# Reading an antibody interface with a bacterial helix-turn-helix protein

The target is a bacterial helix-turn-helix protein, or possibly one domain of it.

Target sequence (residues named without a prefix): MELTSIGKNIRKFRHALSLRLEDLAEKAGLSVNYVGALERGEKFPSLGSFILIANALEVSADLLLADVLTAGYTVKESLLAEKLDGLSVPQRNQVYTVLDALLQTIQ

Starting antibody Fv (heavy chain H: and light chain L:, each numbered sequentially): VH: QITLKESGPTLVKPTQTLTLTCTVSGFSGGYPTDNWIRQPPGKALEWLGVIGPLGSTKYNAAFMSRLTITKDNSKNQVVLTMNNMDPVDTATYYCARIVLTPDIVTFEYWGQGTLVTVSS VL: DIQMTQSPSSLSASVGDRVTITCKASQDVEKYLAWYQQKPGKAPKLLIYDASTRATGVPDRFSGSGYGTDFTFTISSLQPEDIATYFCQQSDYSPPTFGQGTKLEIK

A model of the two together, with the target as the first chain:
């Protein structure tokens, strides 16, 4: 039941890339019937198949598992990574220094 | 706050190659997909293609022989190249972003659009 | 490609009126239907996704419903700033396709 969210997320991200089911299956090296069954929640992927799908969708595994992980995936870390990608090393260090100082005031 | 902005406006002659650059500033979060969509005067929007977070592409079959989408993450730019332009390709061209997050998976962010006119 | 047919093509209503626009998909697109507002000379703005979910910051007067092939967009109490063209868009099939729009005018 809860694991059907993995298949729903596969389908949502496939839609965002405008891929047909056949296109995702080809990219992942999996059969169309199998990927379809995964999306509908009729089967669950093996670890190997899961990795192939995540790579074909160009997302981290945590994003596909976001609705089932008890530790809680947070999109905020991905947002910070994107913001930091355009910065030089000295600029990134300044951001980390300010973040550390802020965290100290919270605890 | 994310902003997308297309280069232009652009006037091209028939048979020439169109190059449009979408510059992204700000943060959208997640894993972005960047799309090109056009709107001919008085007509519906037409999706042209997408480039994924790691550079894979998918093109609308009607245009795929003339179309290339590339990106340069260091410059936050997404580039459309469309060969052999024809007057029927006159349209407003938009870049649009879908962010791969658990919450929203549709065209949430749009550039202002740029007019491309193809005439002799 | 999936054809999206909107009705009506244009509409004139008074401030405070309830406005209803329909969108019909040529094939079952499940819930993968969005609604956009586009003002003259401006880019589309996302209002509704997944058939009925309002995007962040979108006023409560905008709503959507439907599943499969028949979808409805409603403005519960028309405001002067709602003058625009409204489009539906499906993303269940590749390529994603758009309706031709409904032009909304205030009397």
């Amino acid at each position: 039941m809860e694991l059907t969210s993995i298949g729903k997320n596969i389908r949502k991200f496939r839609h965002a890339l405008s891929l047909r089911l056949e296109d995702l299956a080809e990219k992942a090296g999996l059969s169309v019937n199998y990927v379809g069954a995964l999306e509908r929640g009729e089967k669950f992927p093996s670890l190997g198949s899961f990795i192939l799908i995540a790579n074909a969708l160009e997302v981290s595994a945590d994003l596909l598992l976001a609705d089932v992980l008890t530790a809680g995936y947070t999109v905020k870390e991905s947002l910070l990574a994107e913001k930091l990608d355009g910065l030089s090393v000295p600029q990134r260090n300044q951001v980390y220094t300010v973040l550390d100082a802020l965290l100290q005031t919270i605890q | 706050q994310i902003t997308l902005k297309e280069s232009g406006p652009t006037l091209v002659k028939p048979t020439q190659t169109l190059t449009l650059t979408c510059t992204v500033s700000g943060f959208s979060g997640g894993y972005p997909t960047d799309n090109w969509i056009r709107q001919p005067p008085g007509k519906a929007l037409e999706w042209l293609g997408v480039i994924g977070p790691l550079g894979s592409t998918k093109y609308n079959a009607a245009f795929m022989s003339r179309l290339t989408i590339t990106k340069d993450n260091s410059k936050n730019q997404v580039v459309l190249t469309m060969n052999n332009m024809d007057p029927v390709d006159t349209a407003t061209y938009y870049c649009a972003r879908i962010v791969l997050t658990p919450d929203i998976v549709t065209f949430e962010y749009w550039g202002q659009g740029t007019l491309v006119t193809v005439s002799s | 490609d999936i054809q999206m047919t909107q009705s009506p093509s244009s509409l004139s209503a008074s401030v405070g009126d309830r406005v209803t626009i329909t969108c019909k998909a040529s094939q079952d697109v499940e819930k993968y239907l969005a609604w956009y507002q586009q003002k003259p000379g401006k880019a589309p703005k996302l209002l509704i996704y997944d058939a009925s979910t309002r995007a962040t910051g979108v006023p409560d007067r905008f709503s959507g419903s439907g599943y499969g092939t028949d979808f409805t967009f409603t403005i519960s109490s028309l405001q002067p700033e709602d003058i625009a063209t409204y489009f539906c868009q499906q993303s269940d099939y590749s390529p994603p396709t758009f309706g031709q729009g409904t032009k909304l005018e205030i009397k």

Every structure and outcome here reflects a computed view of the interface rather than a laboratory measurement.

## 1. L:E30Y and L:D92Y

L:Glu30 in CDR-L1 and L:Asp92 in CDR-L3 form salt bridges with the target's Arg11. L:Asp92 also rests against His15 and hydrogen-bonds to it. Would you keep or drop a mutant with tyrosine at both positions?

Result: Drop it; predicted binding suffers greatly. The mutant cannot be placed reliably on the target. Removing the negative charge beside Arg11 is a plausible cause, as is the added bulk, but neither change can be blamed alone.

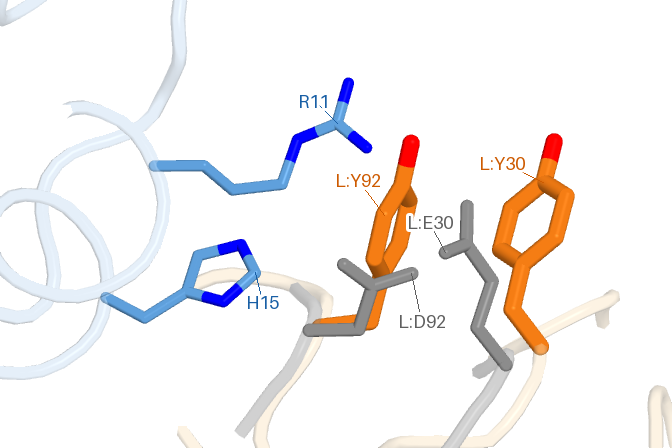
L:D92Y and L:E30Y are shown with Arg11 and His15, with old side chains gray, new ones orange and target residues blue. Each close-up shows one of several predicted models, with close polar atoms joined by dashes; the description keeps to bonds found in a majority of the models.

## 2. H:V105S and L:Y93K

H:Val105 in CDR-H3 lies against Lys12 and Phe13, while L:Tyr93 in CDR-L3 has no lasting contact with the target. Is changing them to serine and lysine bad news for binding?

Result: No, the prediction is good news, and both changes are carried forward. Neither new residue holds on to the target, the antibody shifts position, and L:Asp92 loses its salt bridge to Arg11. These contacts do not explain the gain or show which change supplies it.

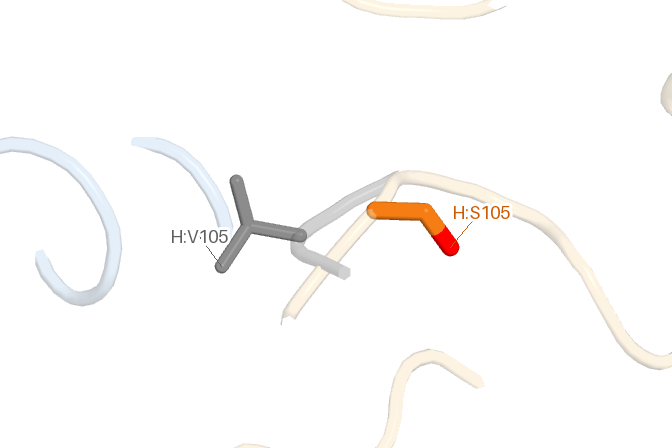
H:V105S is shown with the old binder laid onto the new pose and no target residue near enough to draw.

## 3. H:Y31F and H:P53I

H:Tyr31 in CDR-H1 touches Val59 and Leu63 and hydrogen-bonds to Ser60. H:Pro53 in CDR-H2 sits against Glu58. What do phenylalanine and isoleucine in their places do to binding?

Result: They severely impair predicted binding and are dropped. No dependable arrangement of the complex emerges. Phenylalanine lacks tyrosine's hydroxyl, and replacing proline may reshape the loop beside Glu58; either could contribute.

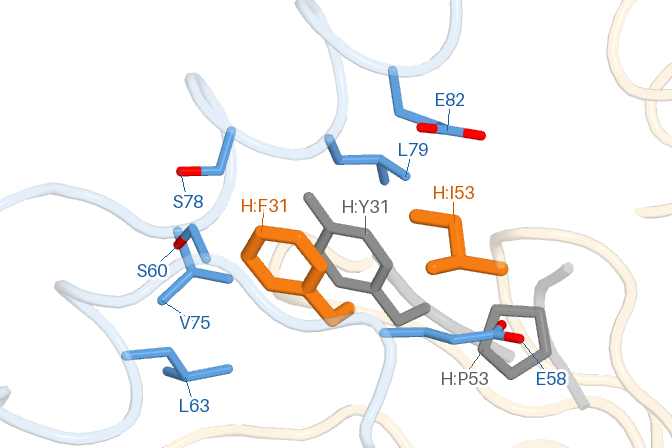
H:Y31F and H:P53I are shown with target residues including Glu58, Ser60 and Leu63.

## 4. H:P32A

H:Pro32 in CDR-H1 makes no consistent contact with the target. What is the expected effect of alanine here?

Result: It is expected to enhance binding, and this mutant becomes the best design so far. Alanine gains no steady contact, while H:Tyr31 loses its hydrogen bond to Ser60 and H:Leu100 leaves Val59. The contacts do not account for the improvement, though freeing the backbone from proline's ring may let the loop settle better.

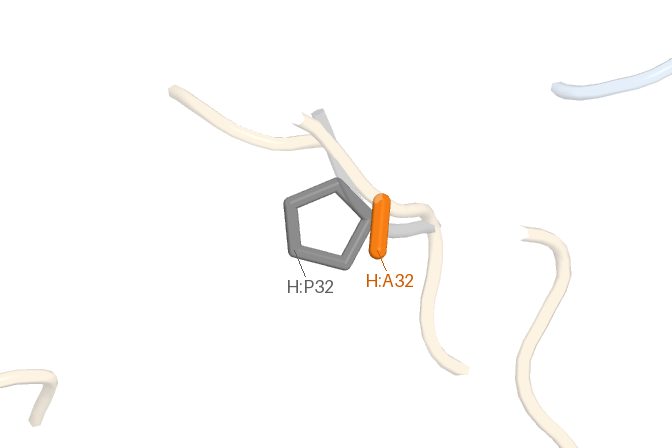
H:P32A is shown with the old binder laid onto the new pose and no target residue in drawing range.

## 5. H:G52M

H:Gly52 in CDR-H2 only grazes Leu17 and Glu58. Would you expect methionine to destabilise the complex?

Result: Yes, the complex is predicted to be strongly destabilised, so glycine stays. Methionine reaches Leu17 and Leu19, but the antibody moves. H:Thr33 loses its packing and hydrogen bond with Ala16, and H:Val50 leaves Leu17. The long side chain probably makes room for itself at its neighbours' expense.

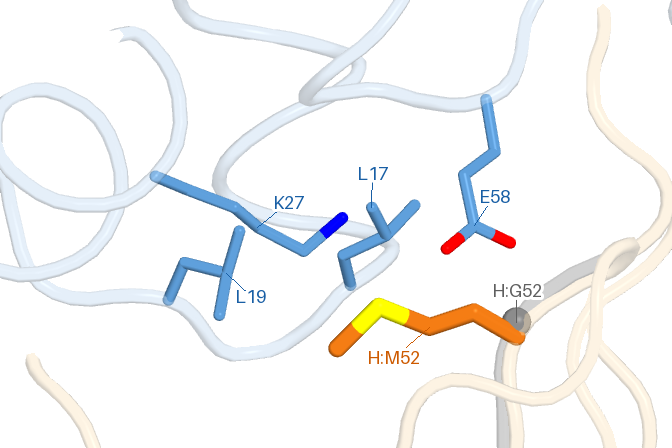
H:G52M is shown with Leu17, Leu19, Lys27 and Glu58.

## 6. H:I104S

In the best design so far, H:Ile104 in CDR-H3 leans on Lys12 and Phe13. What is the expected binding outcome of changing it to serine?

Result: Predicted binding is about the same, and isoleucine stays. Serine still touches Lys12 but no longer Phe13, while H:Pro102 gains a backbone hydrogen bond to Lys12. That bond may offset the lost hydrophobic contact.

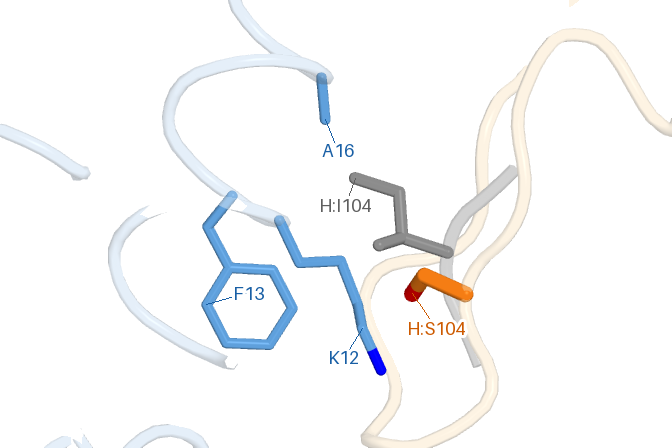
H:I104S is shown with Lys12, Phe13 and Ala16.

## 7. H:V50H and H:G55R

In CDR-H2, H:Val50 rests on Leu17 and H:Gly55 brushes Glu58. Would you keep or drop a mutant that changes them to histidine and arginine?

Result: Drop it; modelled binding is far worse, with no trustworthy placement on the target. Histidine may be too large and polar beside Leu17, or the loop may need glycine's flexibility. This mutant cannot separate those explanations.

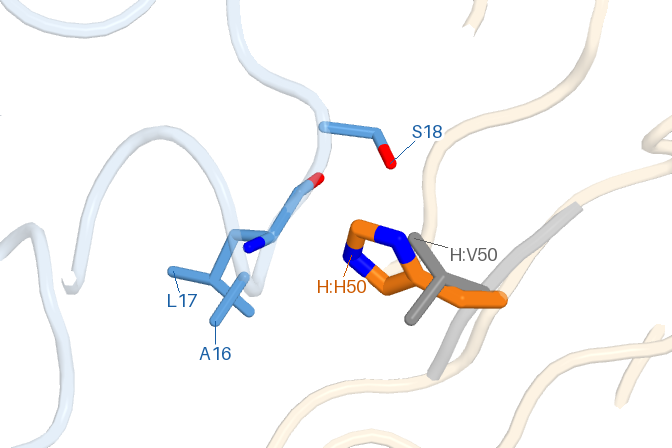
H:V50H is shown with Ala16, Leu17 and Ser18, the mutant laid onto the earlier design's pose.

## 8. H:S56A

H:Ser56 in CDR-H2 hydrogen-bonds to Lys27 and Glu58 through its side chain, and to Glu58 through its backbone. Is alanine here bad news for binding?

Result: The prediction is neither good nor bad, and serine stays. Alanine keeps the backbone bond and nestles against Glu58. The hydroxyl seems dispensable, perhaps because the new packing compensates, or because hydrogen bonds that compete with water yield little net benefit.

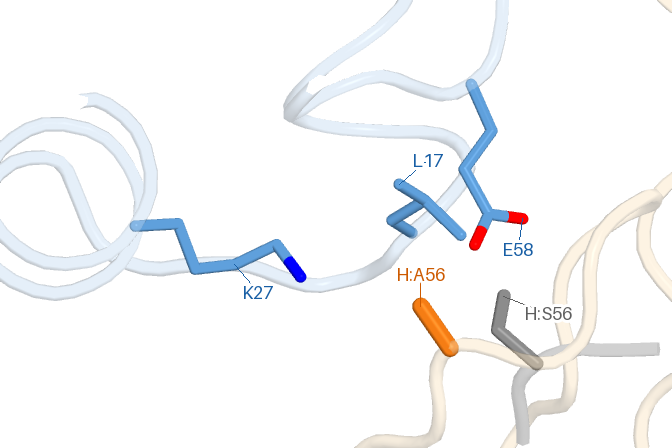
H:S56A is shown with Leu17, Lys27 and Glu58.

## 9. H:F27Q

H:Phe27 in CDR-H1 has no regular partner on the target. What does changing it to glutamine do to binding?

Result: It leaves predicted binding essentially unchanged and is not adopted. Glutamine finds no partner either. Elsewhere, a salt bridge appears between L:Asp50 and Lys12, without a clear overall benefit.

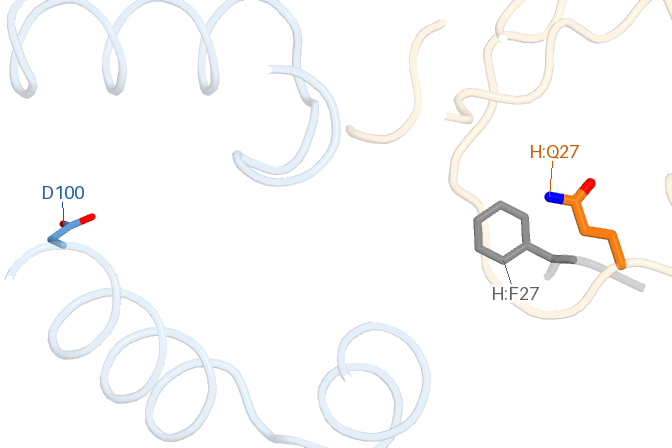
H:F27Q is shown with the target's Asp100.

## 10. H:S56T

H:Ser56 still makes its hydrogen bonds from CDR-H2 to Lys27 and Glu58. What is the expected effect of threonine, which adds a methyl group?

Result: It is expected to enhance binding, and the change joins the best design so far. Threonine preserves the hydrogen bonds and also packs against Lys27 and Glu58. Since alanine packs on Glu58 without any gain, the advantage probably comes from fuller packing combined with the retained hydroxyl.

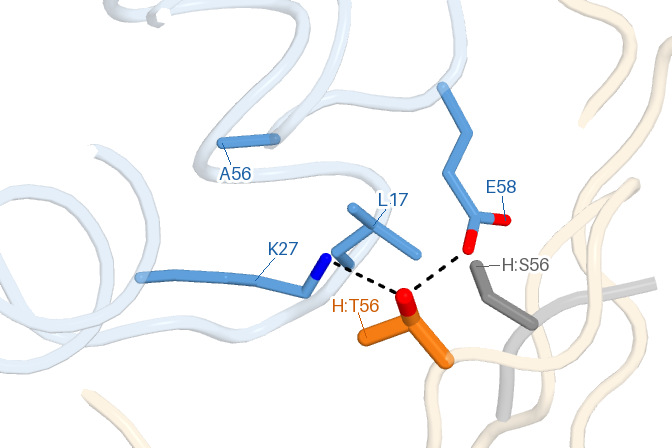
H:S56T is shown with the target's Leu17, Lys27, Ala56 and Glu58.

## 11. H:V99I

H:Val99 lies in CDR-H3 but does not steadily touch the target. Would you expect isoleucine to destabilise the complex?

Result: No, predicted stability stays about the same, and valine is retained. Isoleucine does not engage the target either, so its extra carbon probably has little to act on.

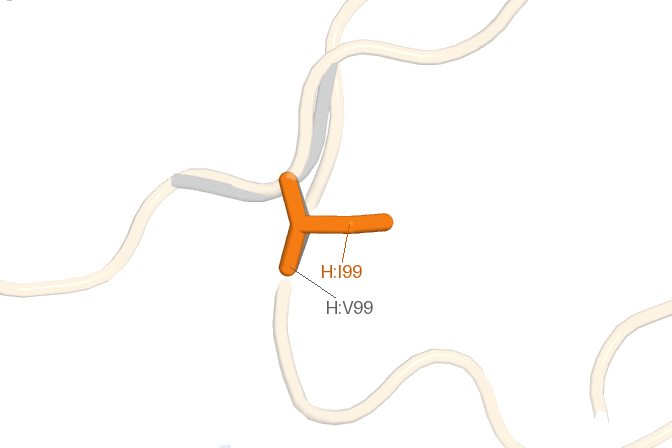
H:V99I is shown with the old binder laid onto the new pose and no target residue close enough to appear.

## 12. L:S52D

L:Ser52 in CDR-L2 makes no persistent target contact. What is the expected binding outcome of a negatively charged aspartate here?

Result: Computed binding is much the same, so the change is set aside. Aspartate forms no lasting contact, which suggests that its charge is too far from a partner to matter.

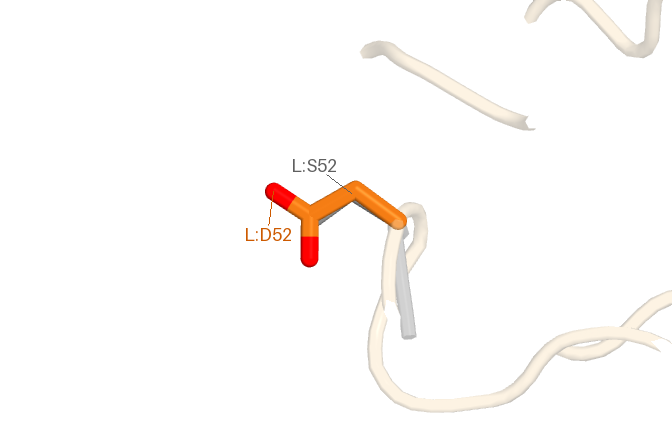
L:S52D is shown with no target residue near enough to draw.

## 13. H:F27K and L:S94N

H:Phe27 in CDR-H1 has no steady hold on the target, while L:Ser94 in CDR-L3 hydrogen-bonds to the backbone of Ser18. Would you keep or drop the changes to lysine and asparagine?

Result: Drop them; predicted binding suffers. H:Lys27 only skims the target's Glu82 and Asp85. L:Asn94 keeps the bond to Ser18 and adds packing against Arg20. These contacts offer no clear reason for the decline, and although glutamine is tolerated in place of H:Phe27, lysine need not be.

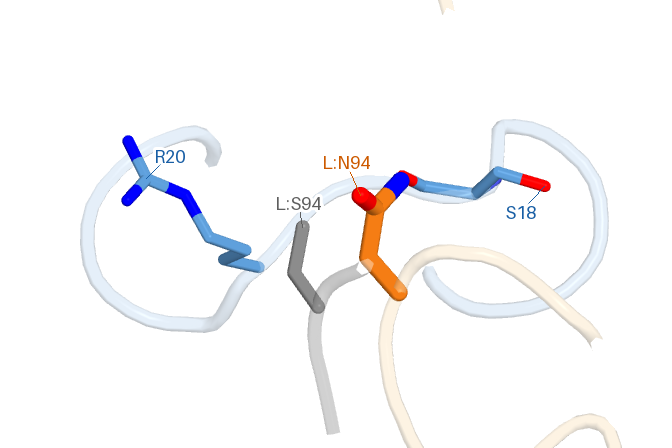
L:S94N is shown with Ser18 and Arg20.

## 14. H:K58Y

H:Lys58 in CDR-H2 lies along Ser18 and Leu19 and forms a salt bridge with Asp23, while sitting near the similarly charged Arg20. Is tyrosine here bad news for binding?

Result: Yes, the prediction is bad news, so lysine stays. Tyrosine touches Leu19 and Asp23, and a hydrogen bond replaces the salt bridge. Nearby, H:Gly55 loses a backbone bond to Glu58 and H:Thr56 stops packing against Lys27. The charge pair and the loop's fit appear to outweigh any relief from repulsion by Arg20.

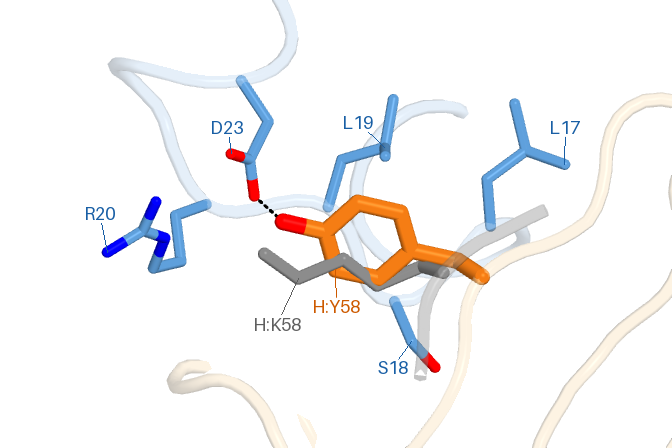
H:K58Y is shown with Leu17, Ser18, Leu19, Arg20 and Asp23.

## 15. H:D103S

H:Asp103 in CDR-H3 has no stable contact with the target. What does a neutral serine here do to binding?

Result: It leaves modelled binding about where it was, and aspartate is kept. Serine also lacks a target partner, so the charge at this position appears to matter little.

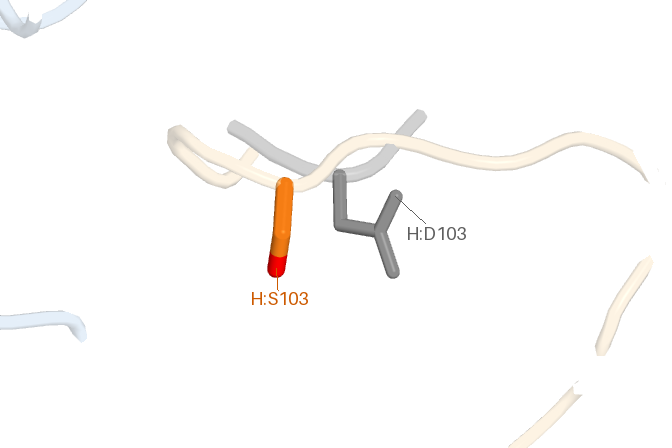
H:D103S is shown with no target residue in drawing range.

## 16. H:T33V and H:T56S

H:Thr33 in CDR-H1 sits against Ala16 and Leu17 and hydrogen-bonds to the Ala16 backbone. H:Thr56 in CDR-H2 packs against Lys27 and Glu58 and hydrogen-bonds to them. What is the expected effect of valine and serine in their places?

Result: They are expected to diminish binding, and neither is kept. H:Val33 preserves the packing but has no hydroxyl to bond with Ala16. H:Ser56 retains only its hydrogen bonds to Glu58, and H:Gly55 loses its backbone bond to that residue. Undoing the favourable H:S56T change probably contributes, which leaves the cost of H:T33V uncertain.

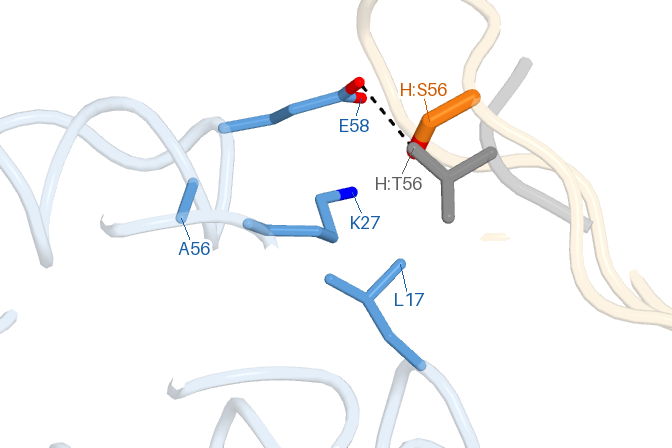
H:T56S is shown with the target's Leu17, Lys27, Ala56 and Glu58.

## What this target wants from a binder

The best design overall comes from mutant 10 and carries H:P32A, H:S56T, H:V105S and L:Y93K. Its predicted binding is far better than that of the start, and its interface is modelled with confidence.

Final sequence: VH: QITLKESGPTLVKPTQTLTLTCTVSGFSGGYATDNWIRQPPGKALEWLGVIGPLGTTKYNAAFMSRLTITKDNSKNQVVLTMNNMDPVDTATYYCARIVLTPDISTFEYWGQGTLVTVSS VL: DIQMTQSPSSLSASVGDRVTITCKASQDVEKYLAWYQQKPGKAPKLLIYDASTRATGVPDRFSGSGYGTDFTFTISSLQPEDIATYFCQQSDKSPPTFGQGTKLEIK

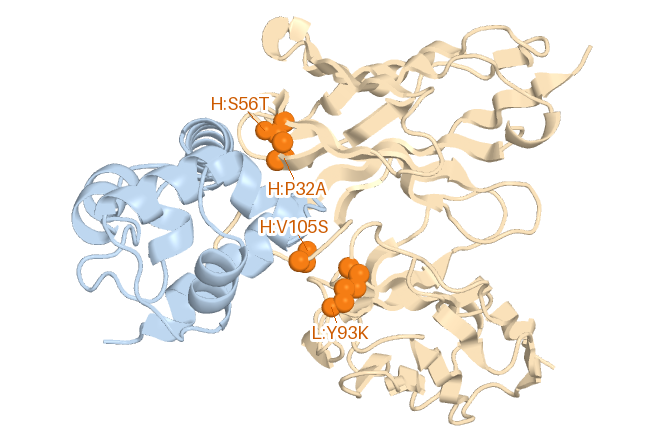
The whole final complex is shown with the target pale blue, the binder pale orange and side chains that differ from the start as orange spheres.

The predictions favour a closely fitted CDR-H2. The backbone from H:Leu54 to H:Thr56 hydrogen-bonds to Glu58, and threonine does better than serine or alanine at H:56, apparently by combining packing with polar contacts. At H:58, a positive lysine paired with Asp23 is preferred to tyrosine. Around Ala16 and Leu17, the favoured design uses compact residues: H:Thr33, H:Val50 and H:Gly52.

CDR-H3 supplies nonpolar packing, with H:Ile98 on Ala16, H:Leu100 on Phe13, H:Pro102 on Leu63 and Ala66, and H:Ile104 on Lys12 and Phe13, though serine is tolerated at H:104. The light chain adds polar partners, pairing acidic L:Glu30 with Arg11, L:Asp92 with His15 and L:Ser94 with the Ser18 backbone, while the ring of L:Tyr32 lies against Arg11 and His15.

The predictions argue against bulk at H:52. They also strongly disfavour tyrosines at L:30 and L:92, H:V50H with H:G55R, and H:Y31F with H:P53I, each tested only as a pair. Most single changes at positions without target contact make little difference, but H:P32A shows that a residue beside the contact positions can improve predicted binding without gripping the target itself.